# Mutating a minibinder against a bacterial R3H domain-containing protein

The target is a bacterial R3H domain-containing protein, with this sequence: MNKTIQELTEKLLSFAGVSAQVEVIDMGENTYEVNLSTDDETGLLIGFRGENINAIQTVLGIMLKGTTGEWYRLVVNVGDYREKQEEKLKELATQSSDRAVETKEPQPIYNLNAGQRRVVHMFLSERKDVETVSEGVEPERYLVIKHKNTKAK

The minibinder starts from this sequence: SKERARRIIRRISELAEAGKMRKEEVRRELARSLVEIAKEGGMEELEELLELVKENLPRALSREVVLEFAQELEKNL

Modelled complex:
């Protein structure tokens, strides 16, 4: 499977005229991480607000489905792009949590997808002073961070 | 659908060379046309369409068309 994904990724990059080294990691549960590294085309691979990296990920999944007959979960990354986006999300969560505790008012975070909301929920689960809840329905579902008053026990 | 894709690529390339289409228009029109062909023929021919783009366009234009095609395809799923 790793070799098949690597070959398809290299083919897709060649269609786009982009040079990058490809490393495929089996993450279990039909999930594969596809790491791209390049000296001078990182910005092109990521694109504006991640448009290119997300499109590459989607097209690669379709090509893999066509080759194997099965859907697999792929996560395409360039350098530390995905990690940096996650760090920014955790910083936002921390700031919103601090504000919820300071003001005692609920702090909504909008425009997160389900995976991002899950990351915030898990990240903030280590704090004892806030709780998080998802409200609304997709695609307008959002996260609310609330001050958690547990000192009465 | 492969022959149809070749015909579209050649026609738009000819208009661009004659100065009758701007670079941005070429990229957009090719990307949208190729997405329609991919959807009509099923997504199983995606590799062949991408190969046709690479084979029939100058490298710089091919790169832009492939990336725009990928973005447009994602929006239409």
């Amino acid at each position: 499977m790793n070799k098949t994904i690597q070959e398809l990724t290299e083919k897709l990059l060649s269609f786009a005229g982009v040079s990058a080294q490809v490393e495929v990691i089996d993450m279990g549960e039909n999930t594969y991480e596809v790491n791209l590294s390049t000296d001078d085309e990182t910005g092109l691979l990521i694109g504006f607000r991640g448009e290119n990296i997300n499109a590459i990920q989607t097209v690669l999944g379709i090509m893999l489905k066509g080759t194997t007959g099965e859907w697999y979960r792929l996560v395409v990354n360039v350098g530390d792009y995905r990690e940096k986006q996650e760090e920014k999300l955790k910083e936002l969560a921390t700031q919103s949590s601090d504000r919820a505790v300071e003001t005692k008012e609920p702090q909504p975070i909008y425009n997160l997808n389900a995976g991002q909301r899950r990351v915030v929920h898990m990240f903030l689960s280590e704090r004892k002073d806030v709780e998080t809840v998802s409200e609304g329905v997709e695609p307008e579902r959002y996260l609310v961070i609330k001050h958690k008053n547990t000192k009465a026990k | 659908s492969k022959e149809r894709a070749r015909r579209i690529i050649r026609r738009i390339s000819e208009l661009a060379e004659a100065g009758k289409m701007r670079k941005e228009e070429v990229r957009r029109e090719l990307a949208r046309s190729l997405v329609e062909i991919a959807k009509e023929g099923g997504m199983e021919e995606l590799e062949e369409l991408l190969e046709l783009v690479k084979e029939n366009l100058p490298r710089a234009l091919s790169r832009e068309v492939v990336l725009e095609f990928a973005q447009e395809l994602e929006k239409n799923l």

All structures and binding outcomes here come from computation, and none has been measured.

## R59Y

What happens when tyrosine replaces the binder's R59?

The predicted effect is negative, and the starting design remains the baseline. R59, in the binder's fourth helix, hydrogen bonds to the backbone of G17 in a target loop. The variant cannot be placed reliably on the target. A rigid aromatic side chain probably cannot reproduce the reach and hydrogen bonding of arginine here.

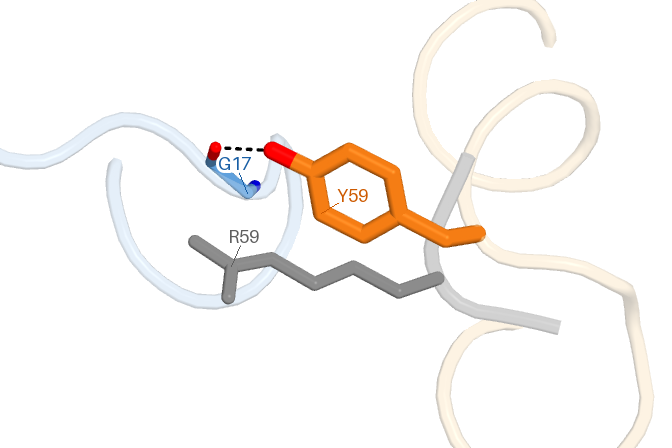
R59Y beside target G17, with the old side chain in gray, the new one in orange and the target in blue. Dashes in these pictures mark polar contacts in a single prediction; some don't hold up in repeat predictions, and the text doesn't count them.

## E47K and R63A

How does the binder respond to E47K together with R63A?

The pair is predicted to be severely damaging. In the baseline, E47 in the third helix forms a salt bridge with target K11 and touches target M63. Binder R63 hydrogen bonds to the target backbone at A16 and G17, lies against A16 and L44, and pairs with the charge of E41.

No dependable binding position emerges for the variant. Lysine could repel target K11, and alanine can form none of arginine's polar bonds, so either mutation may be responsible.

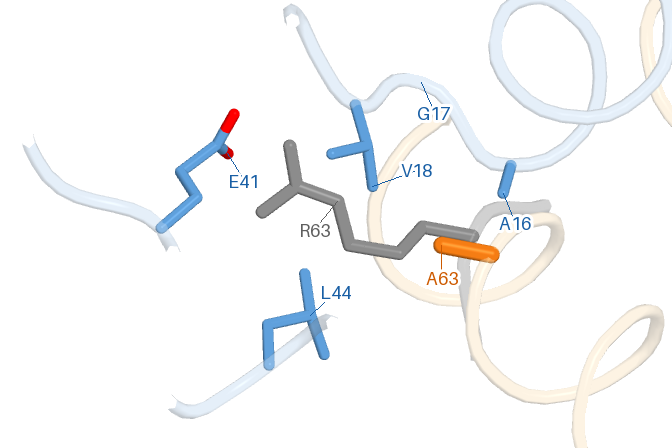
R63A with target A16, G17, V18, E41 and L44.

## A70M and E74Q

What do A70M and E74Q do in the fourth helix?

Their predicted effect is positive, and this variant becomes the baseline. Where binder A70 touches only target A55, methionine reaches L12, I56 and V59, suggesting a hydrophobic hollow that alanine leaves unfilled. Binder Q74 keeps the glutamate's contacts with target N54 and T58, including the hydrogen bond to T58. It also touches A55 and bonds to the N54 backbone. The gain belongs to the pair, since neither mutation is tested alone.

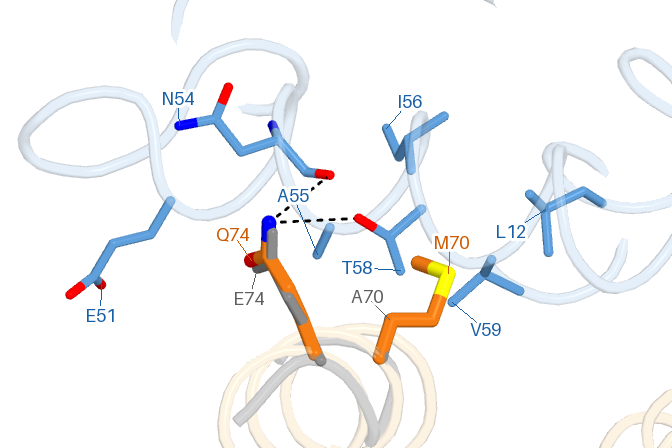
A70M and E74Q among target L12, N54, A55, I56, T58 and V59.

## E44D and L50P

Can the third helix take E44D and L50P?

Heavy damage is predicted, and the variant has no trustworthy placement. Binder E44 has no lasting contact to lose, whereas L50 rests on target F15. Proline is the likelier culprit, because it removes leucine's hydrophobic reach and lacks the backbone NH that a helix needs. A contribution from aspartate cannot be excluded.

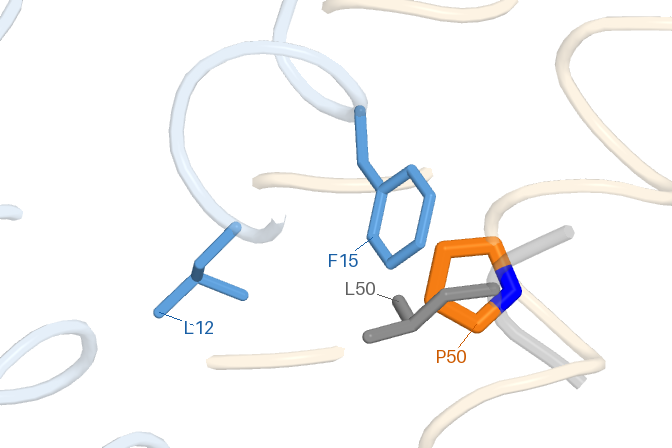
L50P near target L12 and F15.

## E47L, R63E and M70F

What follows from combining E47L, R63E and M70F?

The predicted effect is strongly negative, with the binding position left uncertain. Leucine cannot keep binder E47's salt bridge to target K11. Glutamate at 63 would put a negative charge near target E41, formerly arginine's partner. Phenylalanine may be too rigid for the space that M70 fills among target L12, I56 and V59. These possible costs cannot be separated.

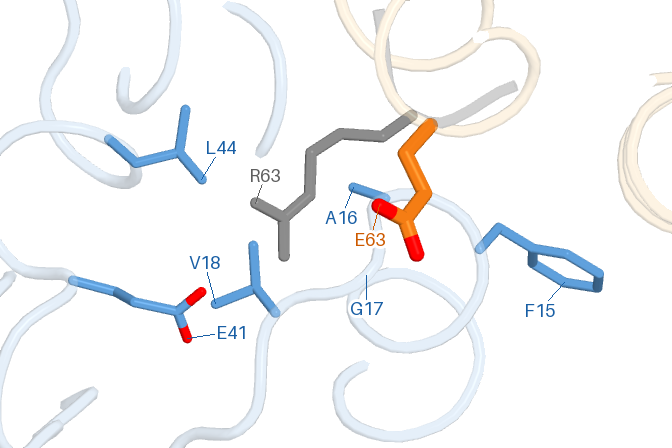
R63E facing target A16, G17, E41 and L44.

## E44W

Does E44W change how the binder fares?

It is predicted to be tolerated, with essentially no change, and is not carried forward. Binder E44 makes no consistent contact, while tryptophan lies against target I62, K65 and G66. Binder E47 also settles against target K11. The contacts do not explain why this added surface brings no benefit.

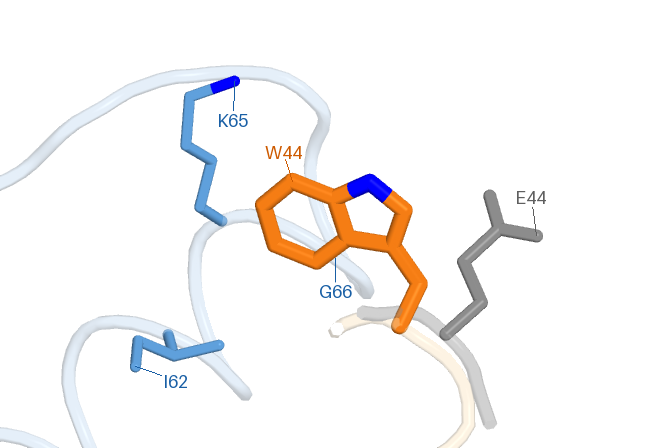
E44W alongside target I62, K65 and G66.

## K54L and L73V

What comes of pairing K54L with L73V?

This combination is predicted to be damaging. Binder K54 only grazes target S14 and F15, and leucine sits more firmly on F15. At binder position 73, however, the shorter valine trades contact with target I62 for V59. Neighboring Q74 also loses its hydrogen bonds to target N54 and T58. Those losses may outweigh anything gained at F15.

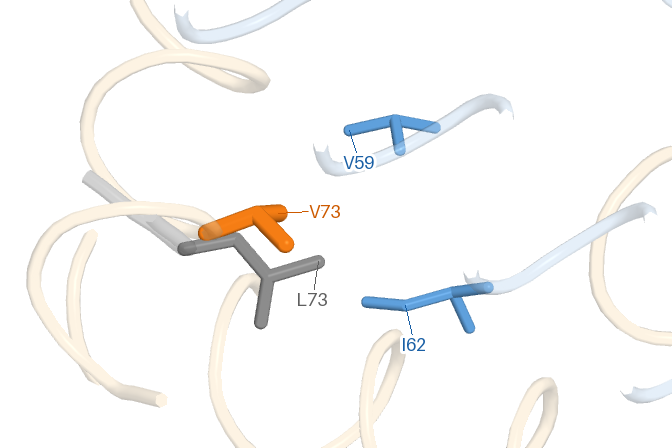
L73V next to target V59 and I62.

## Q71H

How does histidine compare with the binder's Q71?

Q71H is predicted to be advantageous and joins the baseline. Glutamine touches target E51 and hydrogen bonds to target N52. Histidine preserves both interactions and also lies against N52, so its ring plausibly adds close packing while staying polar enough for this patch.

Other contacts shift too. Binder M43 meets target G66 and binder F69 meets target V59, while binder L67 leaves target L44 and Q74 no longer packs against target N54. The benefit may therefore extend beyond the ring itself.

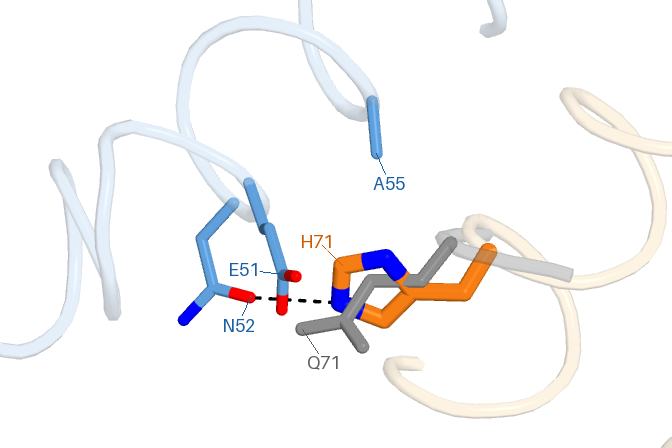
Q71H with target E51, N52 and A55.

## E51D, R63N and L73Q

What if the binder carries E51D, R63N and L73Q?

The predicted effect is sharply negative, and no reliable complex is obtained. Aspartate shortens binder E51, which leans on target F15. Asparagine lacks the length and charge with which R63 engages the target's A16, G17 and E41. Glutamine puts a polar group where L73 meets hydrophobic target I62. Any of these could contribute.

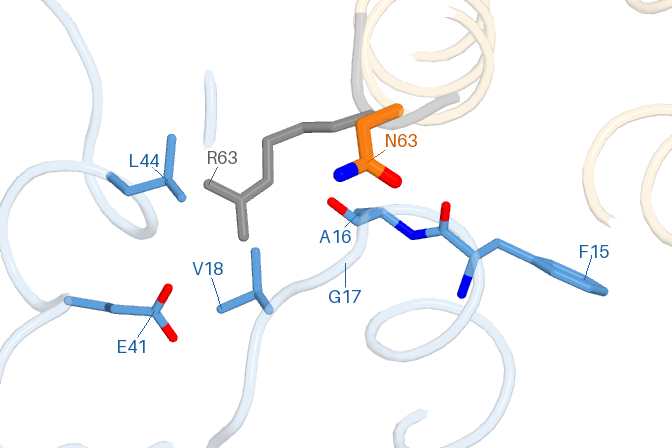
R63N near target A16, G17, E41 and L44.

## E47M, Q74E and L77N

Where do E47M, Q74E and L77N take the design?

Together they have a positive predicted effect, and all enter the baseline. Binder M47 gives up the salt bridge to target K11 but packs against K11, F15 and M63. Position 74 returns to glutamate, still touching target A55 and T58 but without glutamine's hydrogen bonds. At the binder's tail, N77 contacts target I62 as leucine does.

Binder L73 also gains target V59, and binder K54 loses a hydrogen bond to target S14. Broader hydrophobic contact may more than repay the lost polar bonds, though no mutation can be credited alone.

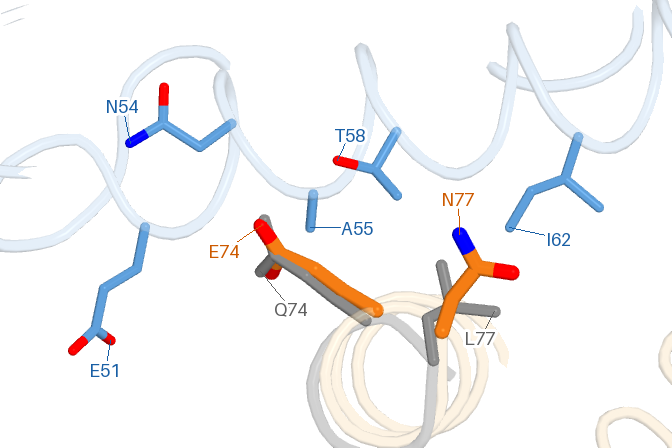
Q74E and L77N with target N54, A55, T58 and I62.

## V66M, M70L and L73W

How does the fourth helix handle V66M, M70L and L73W?

The set is predicted to be highly damaging. Binder M66 adds target L12 to valine's contacts with F15 and A16. L70 keeps target I56 and picks up A55, but loses L12 and V59. W73 keeps target I62 and exchanges V59 for T58.

Among other shifts, binder H71 moves its hydrogen bond from target N52 to E51, and binder R63 leaves target L44 as L67 reaches it. The reshaped helix face probably fits less well, particularly around target V59.

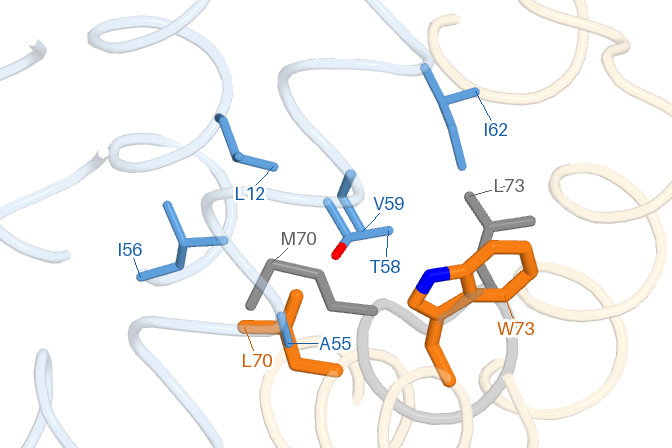
M70L and L73W against target L12, A55, I56, T58, V59 and I62.

## L50Y

What does L50Y do on its own?

Its predicted effect is strongly negative. Binder L50 sits against target F15, and with tyrosine there the complex cannot be modelled with confidence. The larger ring and its hydroxyl may not fit the available space. Taken with the proline variant, this suggests a position that needs both leucine's shape and an intact helix.

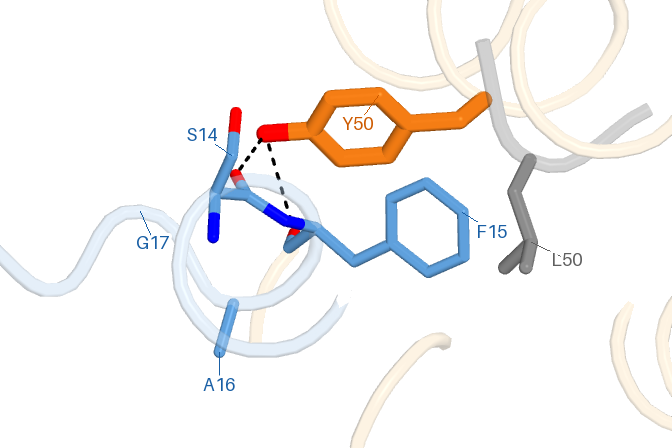
L50Y by target S14, F15, A16 and G17.

## S62V and M70D

What is the result of S62V with M70D?

Severe damage is predicted, with no convincing binding position. Binder S62 only brushes target F15, whereas M70 reaches in among target L12, I56 and V59. Burying a short, charged aspartate there would be costly and is the more obvious explanation, although the β-branched valine may also disturb the helix.

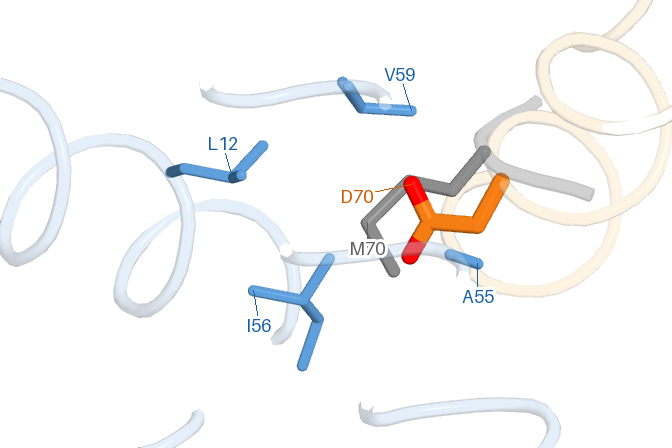
M70D near target L12, A55, I56 and V59, with the variant laid onto the earlier design's pose.

## R63V and N77W

How do R63V and N77W perform together?

They are predicted to be damaging. Binder V63 still touches target A16 but loses the backbone hydrogen bonds, the L44 contact and the E41 salt bridge. Binder W77 keeps target I62 and adds target W71, while binder L73 loses target V59. The extra aromatic contact apparently does not make up for these losses.

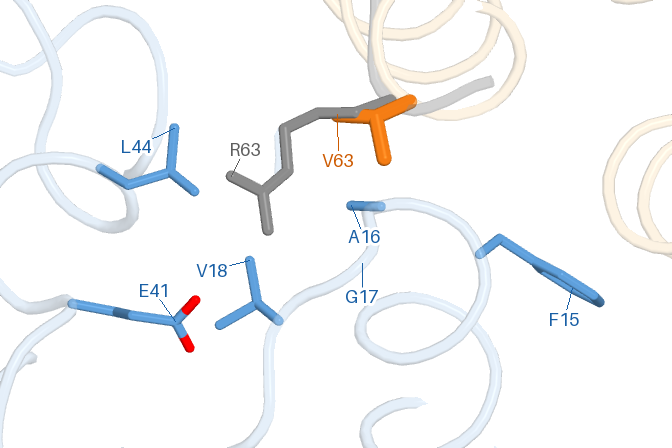
R63V with target A16, G17, E41 and L44.

## S1G

Does S1G at the binder's N-terminus matter?

The predicted effect is neutral, and the baseline keeps serine. Neither residue makes lasting contact with the target. Binder R63 loses its packing against target A16, a distant shift with no evident cause or cost.

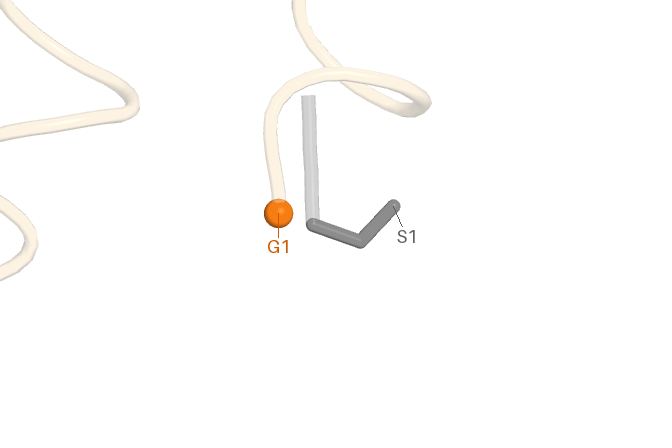
S1G, with no target residue close enough to be drawn.

## L46I, E51Q and K54R

What happens with L46I, E51Q and K54R in the third helix?

The predicted effect is strongly negative. Binder position 46 goes from a faint contact with target M63 to an equally faint one with I62. Binder Q51 and R54 both stay on target F15, and R54 adds a hydrogen bond to S14. Binder F69 loses target V59, but these modest changes do not account for so large a drop.

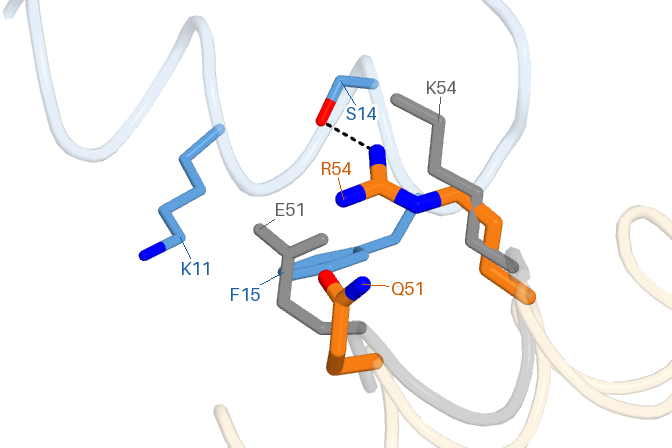
E51Q and K54R around target K11, S14 and F15.

## L73F

How does phenylalanine do in place of the binder's L73?

L73F is predicted to be damaging. Leucine touches both target V59 and I62, while phenylalanine keeps only I62. Leucine's size and branching probably suit the space between them, which is consistent with the poorer variants carrying valine, glutamine or tryptophan here.

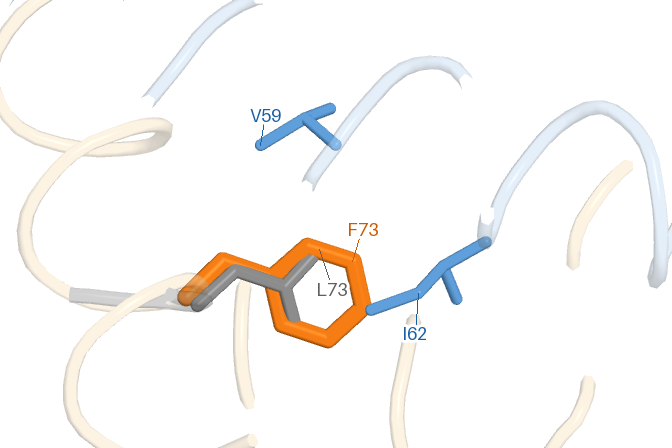
L73F beside target V59 and I62.

## E51T and F69V

What do E51T and F69V bring?

Their predicted effect is negative. Binder T51 hardly reaches target F15, which glutamate lies against, and V69 loses phenylalanine's contact with target V59. Binder K54 leaves F15 and bonds to the target's S14 backbone, binder M43 shifts from target G66 to I62, and binder H71 packs less against target N52. Shortening both side chains probably loosens the fit.

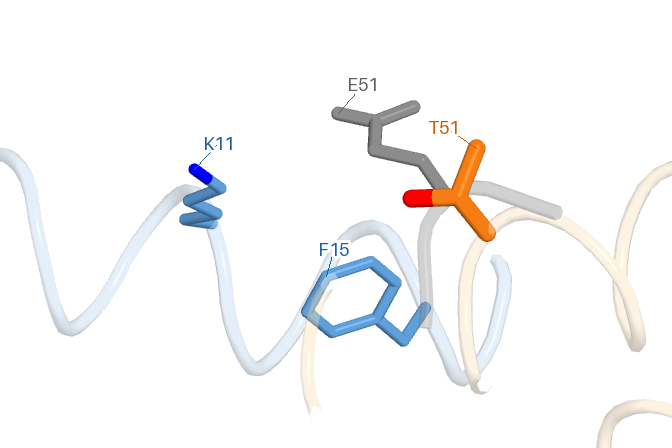
E51T near target K11 and F15.

## The resulting design

The best design carries E47M, A70M, Q71H and L77N, with position 74 back at its original glutamate. It is predicted to bind far better than the starting design, and its interface is modelled with confidence.

Its sequence is: SKERARRIIRRISELAEAGKMRKEEVRRELARSLVEIAKEGGMEELMELLELVKENLPRALSREVVLEFMHELEKNN

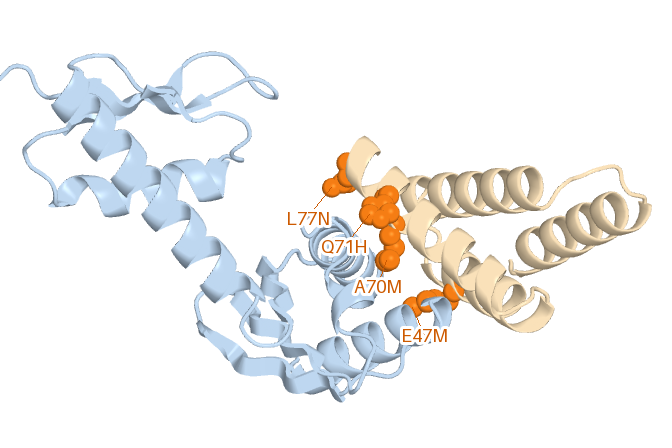
The whole final complex, with the target in pale blue, the binder in pale orange and side chains that differ from the start as orange spheres.

## What this target wants from a binder

The predictions favor a hydrophobic center formed by the binder's third and fourth helices. Binder M47, L50, E51, K54 and V66 surround target F15, with M43 nearby on target M63 and G66. Flexible methionine at binder position 70 reaches target L12, I56 and V59, and F69 and L73 also cover V59. Leucine is preferred at 50 and 73, where even single aromatic replacements are predicted to do harm.

At one edge, the predictions favor binder R59 and R63, whose long, positive side chains bond to the target backbone around G17, with R63 also pairing with target E41. Every variant lacking either arginine fares worse, though R63 is never changed alone. At the other edge, binder H71 suits target N52, while E74 and N77 rest against target T58 and I62.

The predictions argue against proline in the third helix, charge at position 70, and shortening the side chains at 51 and 69, although these lessons come from combined mutations. Added bulk or an extra hydrogen bond is no guarantee of a gain. What the predictions favor is a close fit around target F15 and V59, with the arginine contacts intact.